# Editing a nanobody against an Aspergillus fumigatus RING-finger domain protein

The target is a putative RING-finger domain protein from Aspergillus fumigatus.

Target sequence: MFTATPKRRLEHLDEAAPVKSLQQWQASWCSEESPLLSKDDPLTCTICLEEVLTPQPVHCLGCRHVLHCWCLEKWFLRFHNTCPVCHRTICSDETVDIV

Starting nanobody, numbered sequentially like the target: EVQLVESGGGLVQPGGSLRLSCAASGRTDDLYFMAWFRQAPGQEREFVAGIYEIGGFTLYADSVRGRFTNSRDNSKNTLYLQMNSLRAEDTAVYYCAAAEFGGFDNPDRPESYDYWGQGTLVTVSS

Computed backbone of the complex, before any changes:
């Protein structure tokens, strides 16, 4: 059922991939023993082609691709449900609103 | 359409505190992001702090991080900026701004925002 307002769609995105600063999210990678590539390498948002700075908000995607919060949200509001980089589904079918 | 009205500005000594309020009225359910900007004489408007309606994530300019706290009371459609440890360089006209869903871009850009208040003057001086 297509009942999603922009607000409702973004609520689903936030449930699937919560927002944190890039700094906060990268810190959780270290504590989870993730293979860090390099903390010196700039991370570039593939949507706008500009660097994602450490205090800036990002959605914590399961695939760990980094995009500006506002860039990913514009992408998502265009009725996409996938990471723009790897095309993995962001909001699973298991989160379908029954109500 | 949304209307934003700031209040709480005034004269304060260095090290002091002020709390700014921004009351939003009108069609506020479409708001996505609310922020404070400031403009000192002869300068461009500068992002200070912002908050997402969904999730409540707050972000701050480096110059105010740790001193200013942004918060929102959704029941009153009011955005607050608690300013502590004020310094002379915080002197500026402070503006409330709001953006709707879909048009928002970089929060640092004034062009990302659809609605602006009239501003409230904060002066930090001995």
């Amino acid at each position: 059922m297509f009942t999603a307002t922009p607000k409702r769609r973004l609520e689903h995105l936030d449930e699937a991939a919560p927002v944190k600063s890039l700094q906060q999210w990268q810190a959780s990678w270290c504590s989870e023993e993730s293979p860090l590539l390099s903390k010196d390498d700039p991370l570039t948002c593939t949507i706008c082609l500009e660097e994602v700075l450490t205090p800036q908000p990002v959605h914590c995607l399961g695939c760990r691709h980094v995009l500006h919060c506002w860039c990913l949200e514009k992408w998502f509001l265009r009725f996409h449900n996938t990471c723009p980089v790897c095309h993995r589904t962001i909001c699973s079918d298991e989160t379908v609103d029954i109500v | 359409e949304v209307q934003l009205v700031e209040s709480g500005g005034g004269l304060v000594q260095p090290g002091g505190s002020l709390r700014l309020s921004c009351a939003a009225s009108g069609r506020t359910d479409d708001l996505y992001f609310m922020a404070w900007f400031r403009q000192a004489p002869g300068q461009e408007r500068e992002f200070v702090a912002g908050i997402y309606e969904i999730g409540g994530f707050t972000l701050y300019a480096d110059s105010v991080r740790g001193r200013f706290t942004n918060s929102r009371d959704n029941s009153k459609n009011t955005l607050y900026l608690q300013m502590n440890s004020l310094r002379a360089e915080d002197t500026a006209v402070y503006y409330c701004a709001a953006a709707e869903f879909g048009g928002f871009d970089n929060p640092d850009r004034p062009e990302s925002y659809d609605y602006w208040g009239q501003g409230t003057l904060v002066t930090v001086s001995s």

Every structure and binding outcome here is a computational prediction, not a measurement.

## Design 1: F101→Y

With F101→Y, the binder is predicted to outperform the starting design. This CDR3 residue rests against the target's helical P6, K7 and L10 both before and after the edit, while binder R65 gains contact with target P55. Tyrosine keeps the broad ring that suits proline, leucine and the hydrocarbon stem of lysine. Its hydroxyl may suit a partly exposed site, though no new hydrogen bond appears. This design becomes the running best.

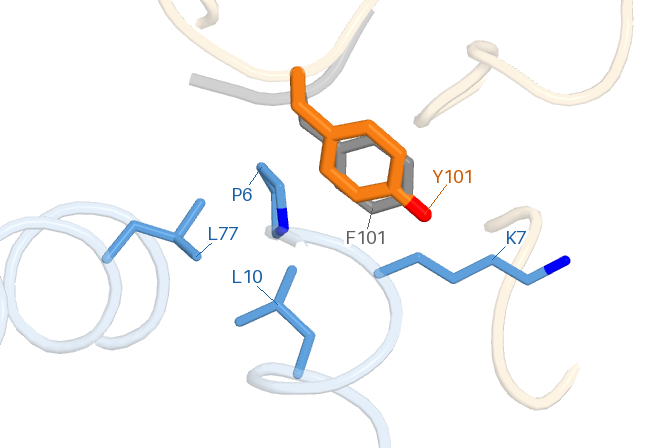
F101→Y beside target P6, K7, L10 and L77, with the old side chain gray, the new one orange and target residues blue. Here and below, any dashes link polar atoms that lie close in one sampled model; the text goes by what most predictions agree on, which may be fewer bonds.

## Design 2: Y101→I

From what the model says, Y101→I likely diminishes binding. Isoleucine keeps target K7 but gives up P6 and L10. Elsewhere, binder I54 loses target K7, R65 leaves P55, and the backbone hydrogen bond from binder D105 to target W70 disappears. Hydrophobicity alone seems insufficient: a short, branched side chain cannot span the helix as a ring does. Y101 stays.

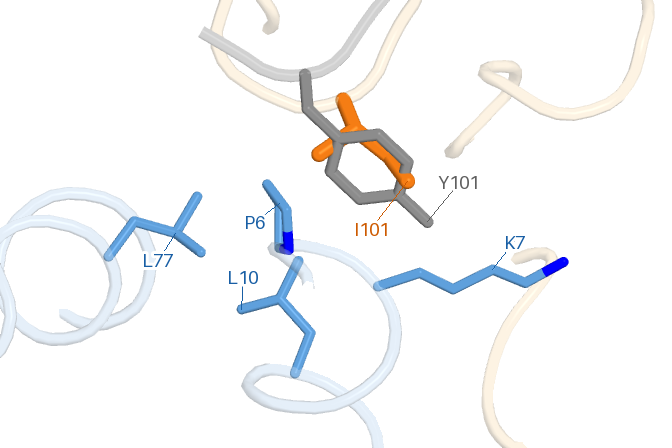
Y101→I with target P6, K7, L10 and L77.

## Design 3: D105→V + N106→M

D105→V + N106→M likely disfavors complex formation. In CDR3, binder D105 forms a salt bridge with target K74 and a backbone hydrogen bond to W70, against which binder N106 also lies. The replacements only graze W70. Valine cannot pair with lysine's positive charge, a plausible cost, although the effects of the two edits cannot be separated. Both are dropped.

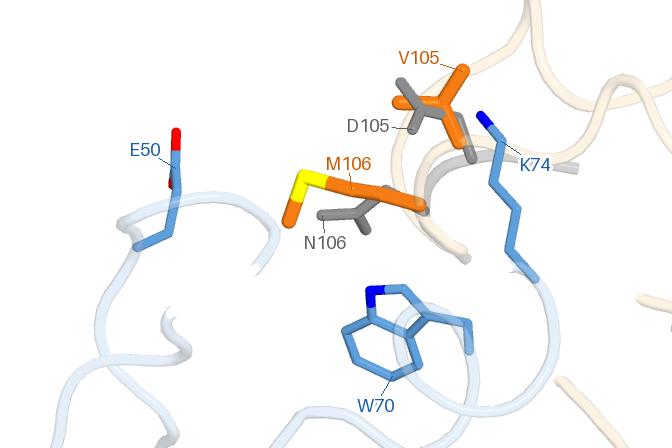
D105→V + N106→M with target E50, W70 and K74.

## Design 4: I54→M

After I54→M, predicted binding holds. In CDR2, isoleucine lies along the target's K7, L10, E11 and D14. Methionine retains only L10 and E11, and binder N106 slips off target W70. Contact around L10 and E11 may therefore be enough for this position. With no clear gain, the edit is left out.

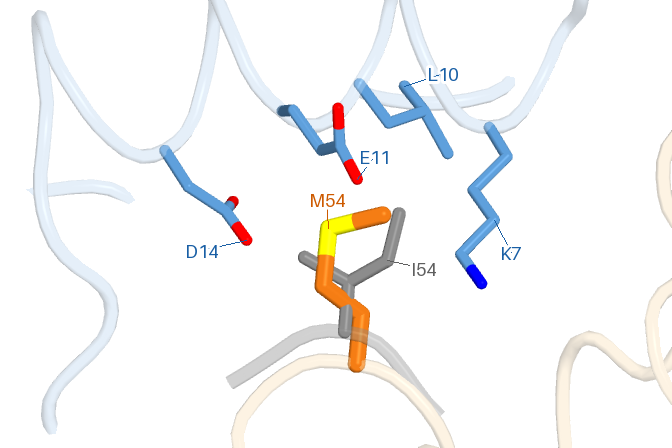
I54→M with target K7, L10, E11 and D14.

## Design 5: I54→L + G55→L + Y101→F

With I54→L + G55→L + Y101→F, the binder is predicted to underperform the running best. Binder L54 loses target D14, while L55 presses against D14 and V19, where glycine only skimmed D14. F101 keeps tyrosine's partners and adds target L77, but binder Y52 and N106 lose target P57 and W70, respectively. Undoing the first design's edit probably contributes, and replacing flexible glycine may strain CDR2. None of these edits is kept.

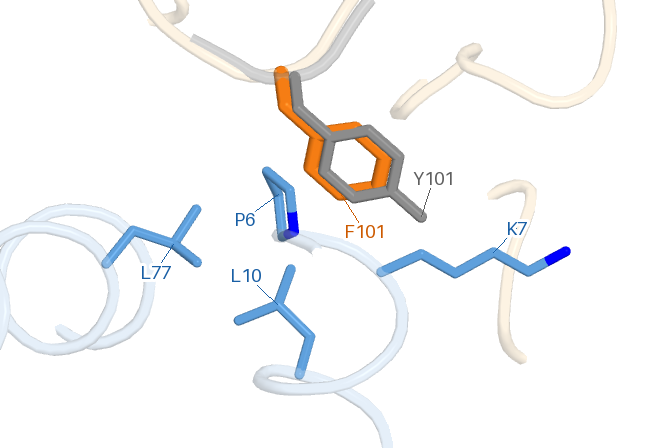
Y101→F with target P6, K7, L10 and L77.

## Design 6: Y32→W + F104→D + D105→S

The model suggests that Y32→W + F104→D + D105→S greatly diminishes binding. In CDR1, Y32 nestles against target L10 and E73 and hydrogen-bonds to E73; tryptophan keeps the bond but shifts its packing to W70. In CDR3, D104 abandons phenylalanine's contact with target W70 and only brushes K74. S105 loses the K74 salt bridge and the backbone bond to W70. Removing aromatic packing and a charge pair together could explain the drop, and the set is discarded.

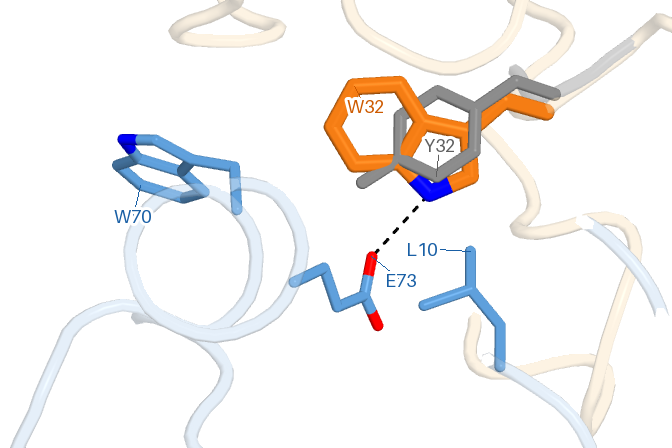
Y32→W with target L10, W70 and E73.

## Design 7: Y52→L + I54→V

Y52→L + I54→V likely favors complex formation. Both CDR2 side chains shrink: L52 keeps target P57 but releases C69, and V54 keeps K7, L10 and E11 but releases D14. Binder Y32 now reaches target W70 and F104 gains a backbone hydrogen bond to K74, although N106 loses W70. A slimmer CDR2 may let the other loops settle closer, but neither edit can be credited alone. Both enter the running best.

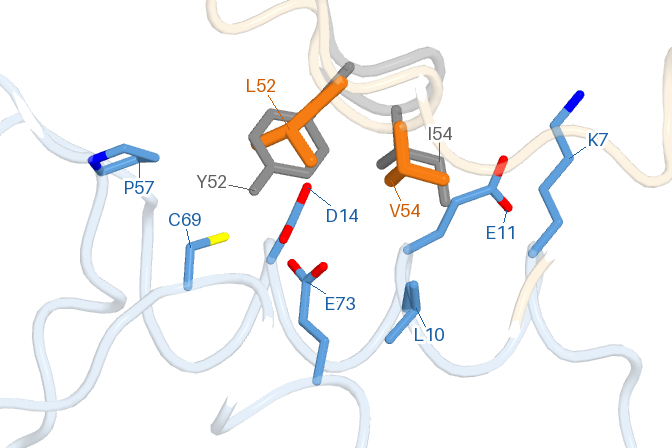
Y52→L + I54→V with target K7, L10, E11, D14, P57, C69 and E73.

## Design 8: F104→Y + P107→F

After F104→Y + P107→F, predicted binding worsens sharply. Binder Y104 only grazes target W70 and K74, losing the packing and backbone bond that phenylalanine had. F107 keeps proline's contact with W70 and extends to target P57, while binder L52 moves from P57 to V19. Binder Y32 and V54 also lose target W70 and K7, respectively. Extra bulk, or the loss of proline's rigidity, may distort CDR3. The pair is rejected.

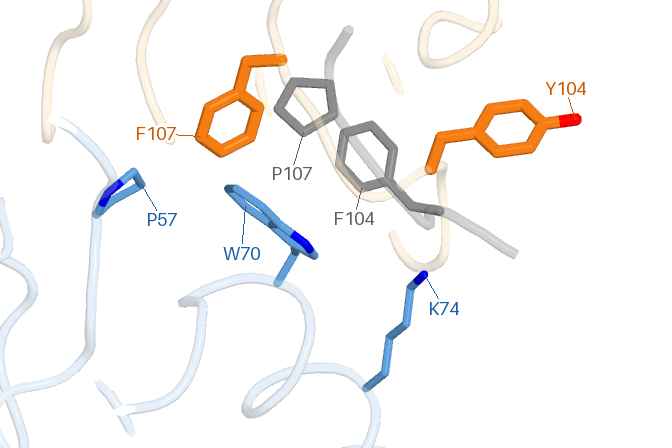
F104→Y + P107→F with target P57, W70 and K74.

## Design 9: T58→I

With T58→I, the binder is predicted to perform like the running best. Although it sits between the contacting CDR2 residues F57 and L59, neither threonine nor isoleucine touches the target consistently. The added hydrophobic surface apparently has nothing to meet, and T58 stays.

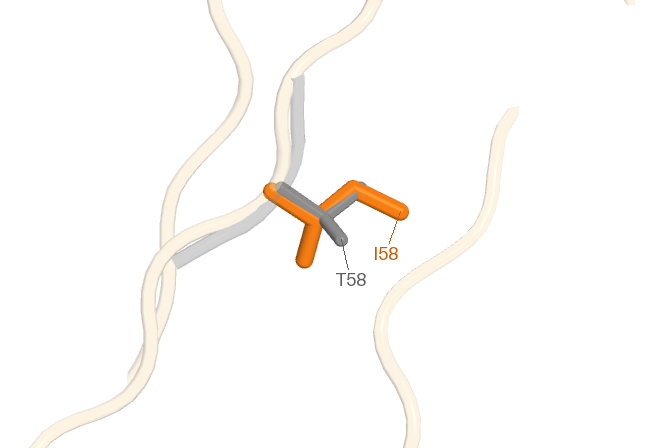
T58→I, with no target residue close enough to draw.

## Design 10: F33→S + E100→G + G102→S

According to the model, F33→S + E100→G + G102→S likely enhances binding. None of these positions, 33 in CDR1 and the others in CDR3, makes lasting target contact before or after. Other binder residues shift instead: F104 adds packing against target E73 and K74, and V54 trades K7 for D14, while Y32 loses W70 and Y101 loses L77. The benefit is presumably indirect, through loop shape, and the contacts do not reveal which edit supplies it. All three join the running best.

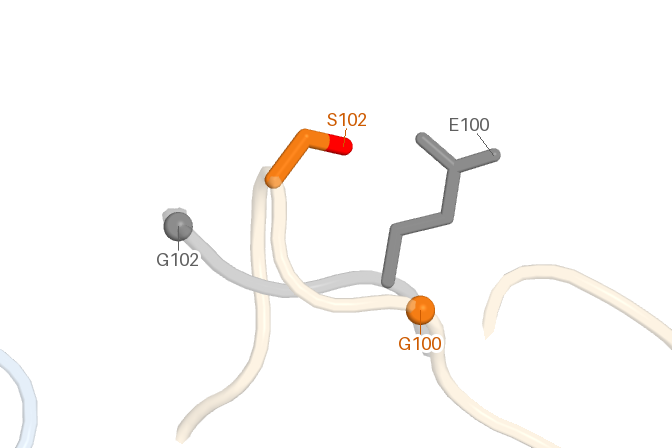
E100→G + G102→S, with no target residue close enough to draw.

## Design 11: Y32→S + D105→L

Y32→S + D105→L likely disfavors complex formation strongly. Binder S32 loses tyrosine's packing against target L10 and E73, along with the hydrogen bond to E73. L105 gives up the K74 salt bridge and W70 hydrogen bond, and binder L52 leaves target P57. Serine seems too short to bridge the two target helices, and leucine has no polar group to stand in for aspartate. Either could be costly, and neither is kept.

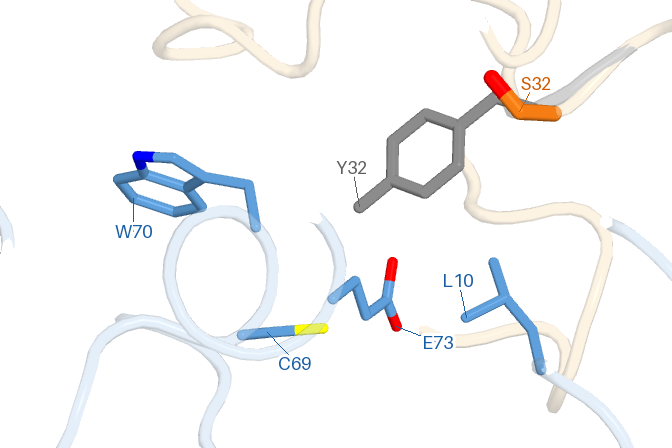
Y32→S with target L10, C69, W70 and E73.

## Design 12: L52→K + L59→M + N106→H

Following L52→K + L59→M + N106→H, predicted binding holds. Binder K52 leaves target P57 to lie against C69 and E73, forming a salt bridge with E73. M59 preserves the contact with P57 and H106 the contact with W70, but binder D105 loses its hydrogen bond to W70. The new charge pair may merely offset what is lost. The running best is unchanged.

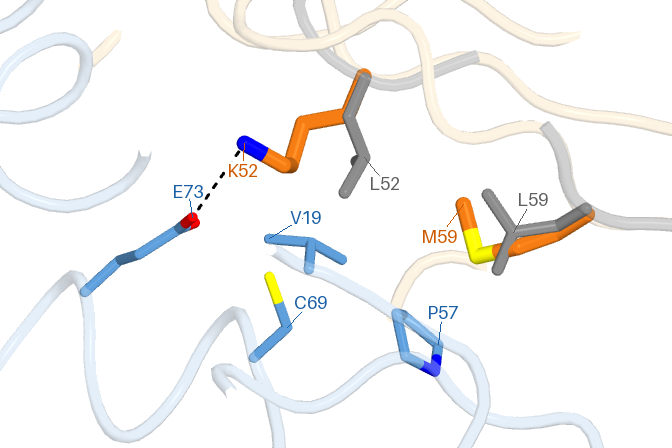
L52→K + L59→M with target V19, P57, C69 and E73.

## Design 13: L59→D + Y101→I + D105→E

With L59→D + Y101→I + D105→E, the binder is predicted to fall far short of the running best. Binder D59 leaves target P57, a nonpolar partner ill suited to a charge, and only skims P55. I101 abandons target P6, K7 and L10 for E73, K74 and L77. E105 retains the K74 salt bridge and bonds to W70 through the backbone. Since Y101→I is unfavorable alone in design 2, it probably contributes here, and glutamate need not be at fault. The set is dropped.

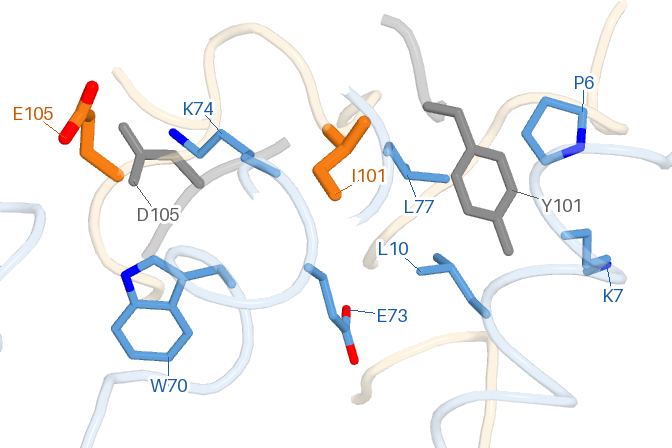
Y101→I + D105→E with target P6, K7, L10, W70, E73, K74 and L77.

## Design 14: Y101→D

From what the model says, Y101→D likely diminishes binding severely. Aspartate makes no sustained target contact, leaving P6, K7 and L10 without the ring. Binder Y32 also loses target E73, and D105 loses its hydrogen bond to W70. New backbone bonds from binder D29 and L31 to target K7 do not compensate. Despite the nearby lysine, this site appears to need aromatic surface more than an opposite charge. Y101 stays.

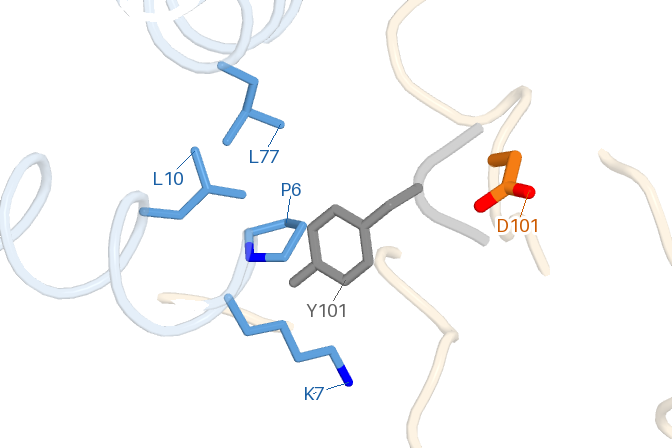
Y101→D with target P6, K7, L10 and L77.

## Design 15: V54→I + F57→H + L59→T

V54→I + F57→H + L59→T likely leaves complex formation unaffected. Binder I54 adds target K7 to valine's contacts. H57 still covers the target strand at V19, K20 and S21 but loses P57, which T59 continues to touch. Binder L52 shifts from target P57 to V19. Histidine's flat ring and threonine's methyl group may preserve enough packing for this edge to tolerate some polarity. The edits are not carried forward.

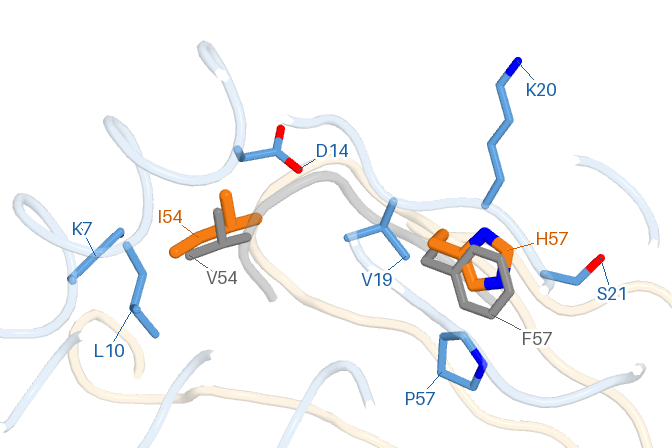
V54→I + F57→H with target K7, L10, D14, V19, K20, S21 and P57.

## Design 16: G55→L + R109→G

After G55→L + R109→G, predicted binding worsens greatly. In CDR3, glycine removes the salt bridge between binder R109 and E50 in a target loop. Binder L55 again settles on target D14 and V19, while V54 loses E11 and D14 and L52 loses P57, with a few gains elsewhere. Crowding in CDR2 and the missing charge pair are both plausible causes. Neither edit is kept.

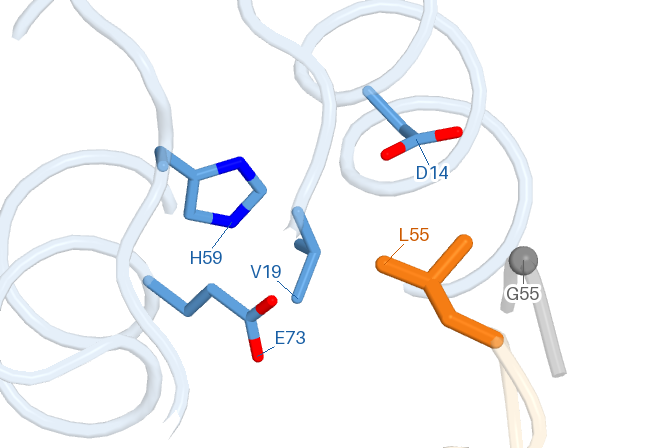
G55→L with target D14, V19, H59 and E73.

## Design 17: L52→Y + F104→D + R109→H

With L52→Y + F104→D + R109→H, the binder is predicted to underperform the running best by a wide margin. Binder F104 spans target W70, E73, K74 and L77, whereas aspartate only brushes K74. H109, shorter than arginine and mostly uncharged, loses target E50. Binder Y52 meets W70 instead of P57, and D105 loses its bonds to W70 and K74. CDR3's hold on the target seems broadly disrupted, with no single edit isolated as the cause. The set is discarded.

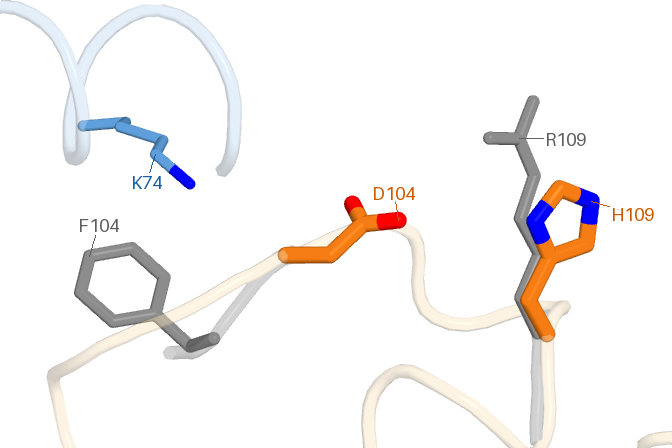
F104→D + R109→H with target K74, the old binder laid onto the new pose.

## Design 18: T58→I + A99→V

The model suggests that T58→I + A99→V has no appreciable effect on binding. Neither binder position, 58 in CDR2 or 99 in CDR3, has a consistent target partner before or after. Together with design 9, this suggests that both accept a little more hydrophobic bulk without benefit. The running best stands.

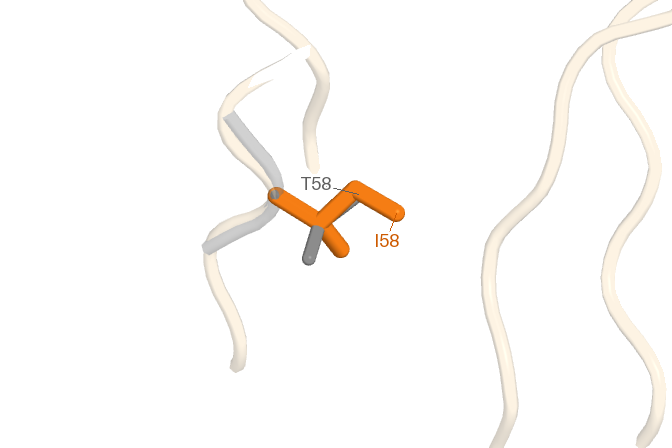
T58→I, with no target residue close enough to draw.

## Design 19: E53→V + A99→V

E53→V + A99→V likely leaves complex formation unaffected. In CDR2, glutamate makes no steady target contact and valine only grazes target K7, while binder position 99 again has no partner. So marginal a contact apparently adds little, and the edits are left out.

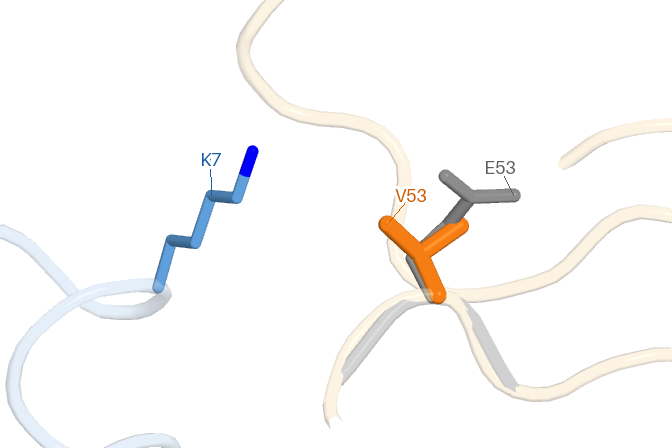
E53→V with target K7.

## The overall best

Design 10 is the overall best, carrying F33→S + Y52→L + I54→V + E100→G + F101→Y + G102→S. It is predicted to bind far better than the starting nanobody, and its interface is modelled with confidence.

Final sequence: EVQLVESGGGLVQPGGSLRLSCAASGRTDDLYSMAWFRQAPGQEREFVAGILEVGGFTLYADSVRGRFTNSRDNSKNTLYLQMNSLRAEDTAVYYCAAAGYSGFDNPDRPESYDYWGQGTLVTVSS

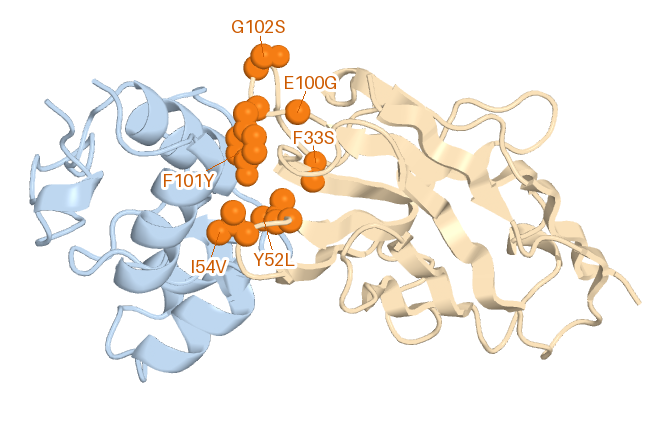
The final complex, with the target pale blue, the binder pale orange and side chains that differ from the start as orange spheres.

## What this target wants from a binder

The predictions favor aromatic cover for two target helices. The best-supported case is binder position 101, over target P6, K7 and L10, where single edits place tyrosine above phenylalanine and isoleucine, with aspartate especially poor. Binder F104 covers target W70, E73, K74 and L77, and Y32 links the helices by touching L10 and hydrogen-bonding to E73.

They also favor keeping the charge pairs from binder D105 to target K74 and from binder R109 to target E50, along with binder P107 against target W70. Every design that alters binder 32, 104, 105, 107 or 109 is predicted to bind worse, though always with other edits present.

CDR2 appears more tolerant. The predictions favor compact hydrophobic residues at binder 52 and 54, facing target P57 and L10, respectively. A flat ring at binder 57 suits the target's V19 to S21 strand, and an uncharged side chain at binder 59 suits target P57. The non-contacting S33, G100 and S102 are favored as a set.

The predictions argue against losing the ring at binder 101 and, less directly, against aspartate at 59 or 104, leucine at 55, and added bulk at 104 and 107 together. Extra hydrophobicity at binder 53, 58 or 99 brings no predicted gain.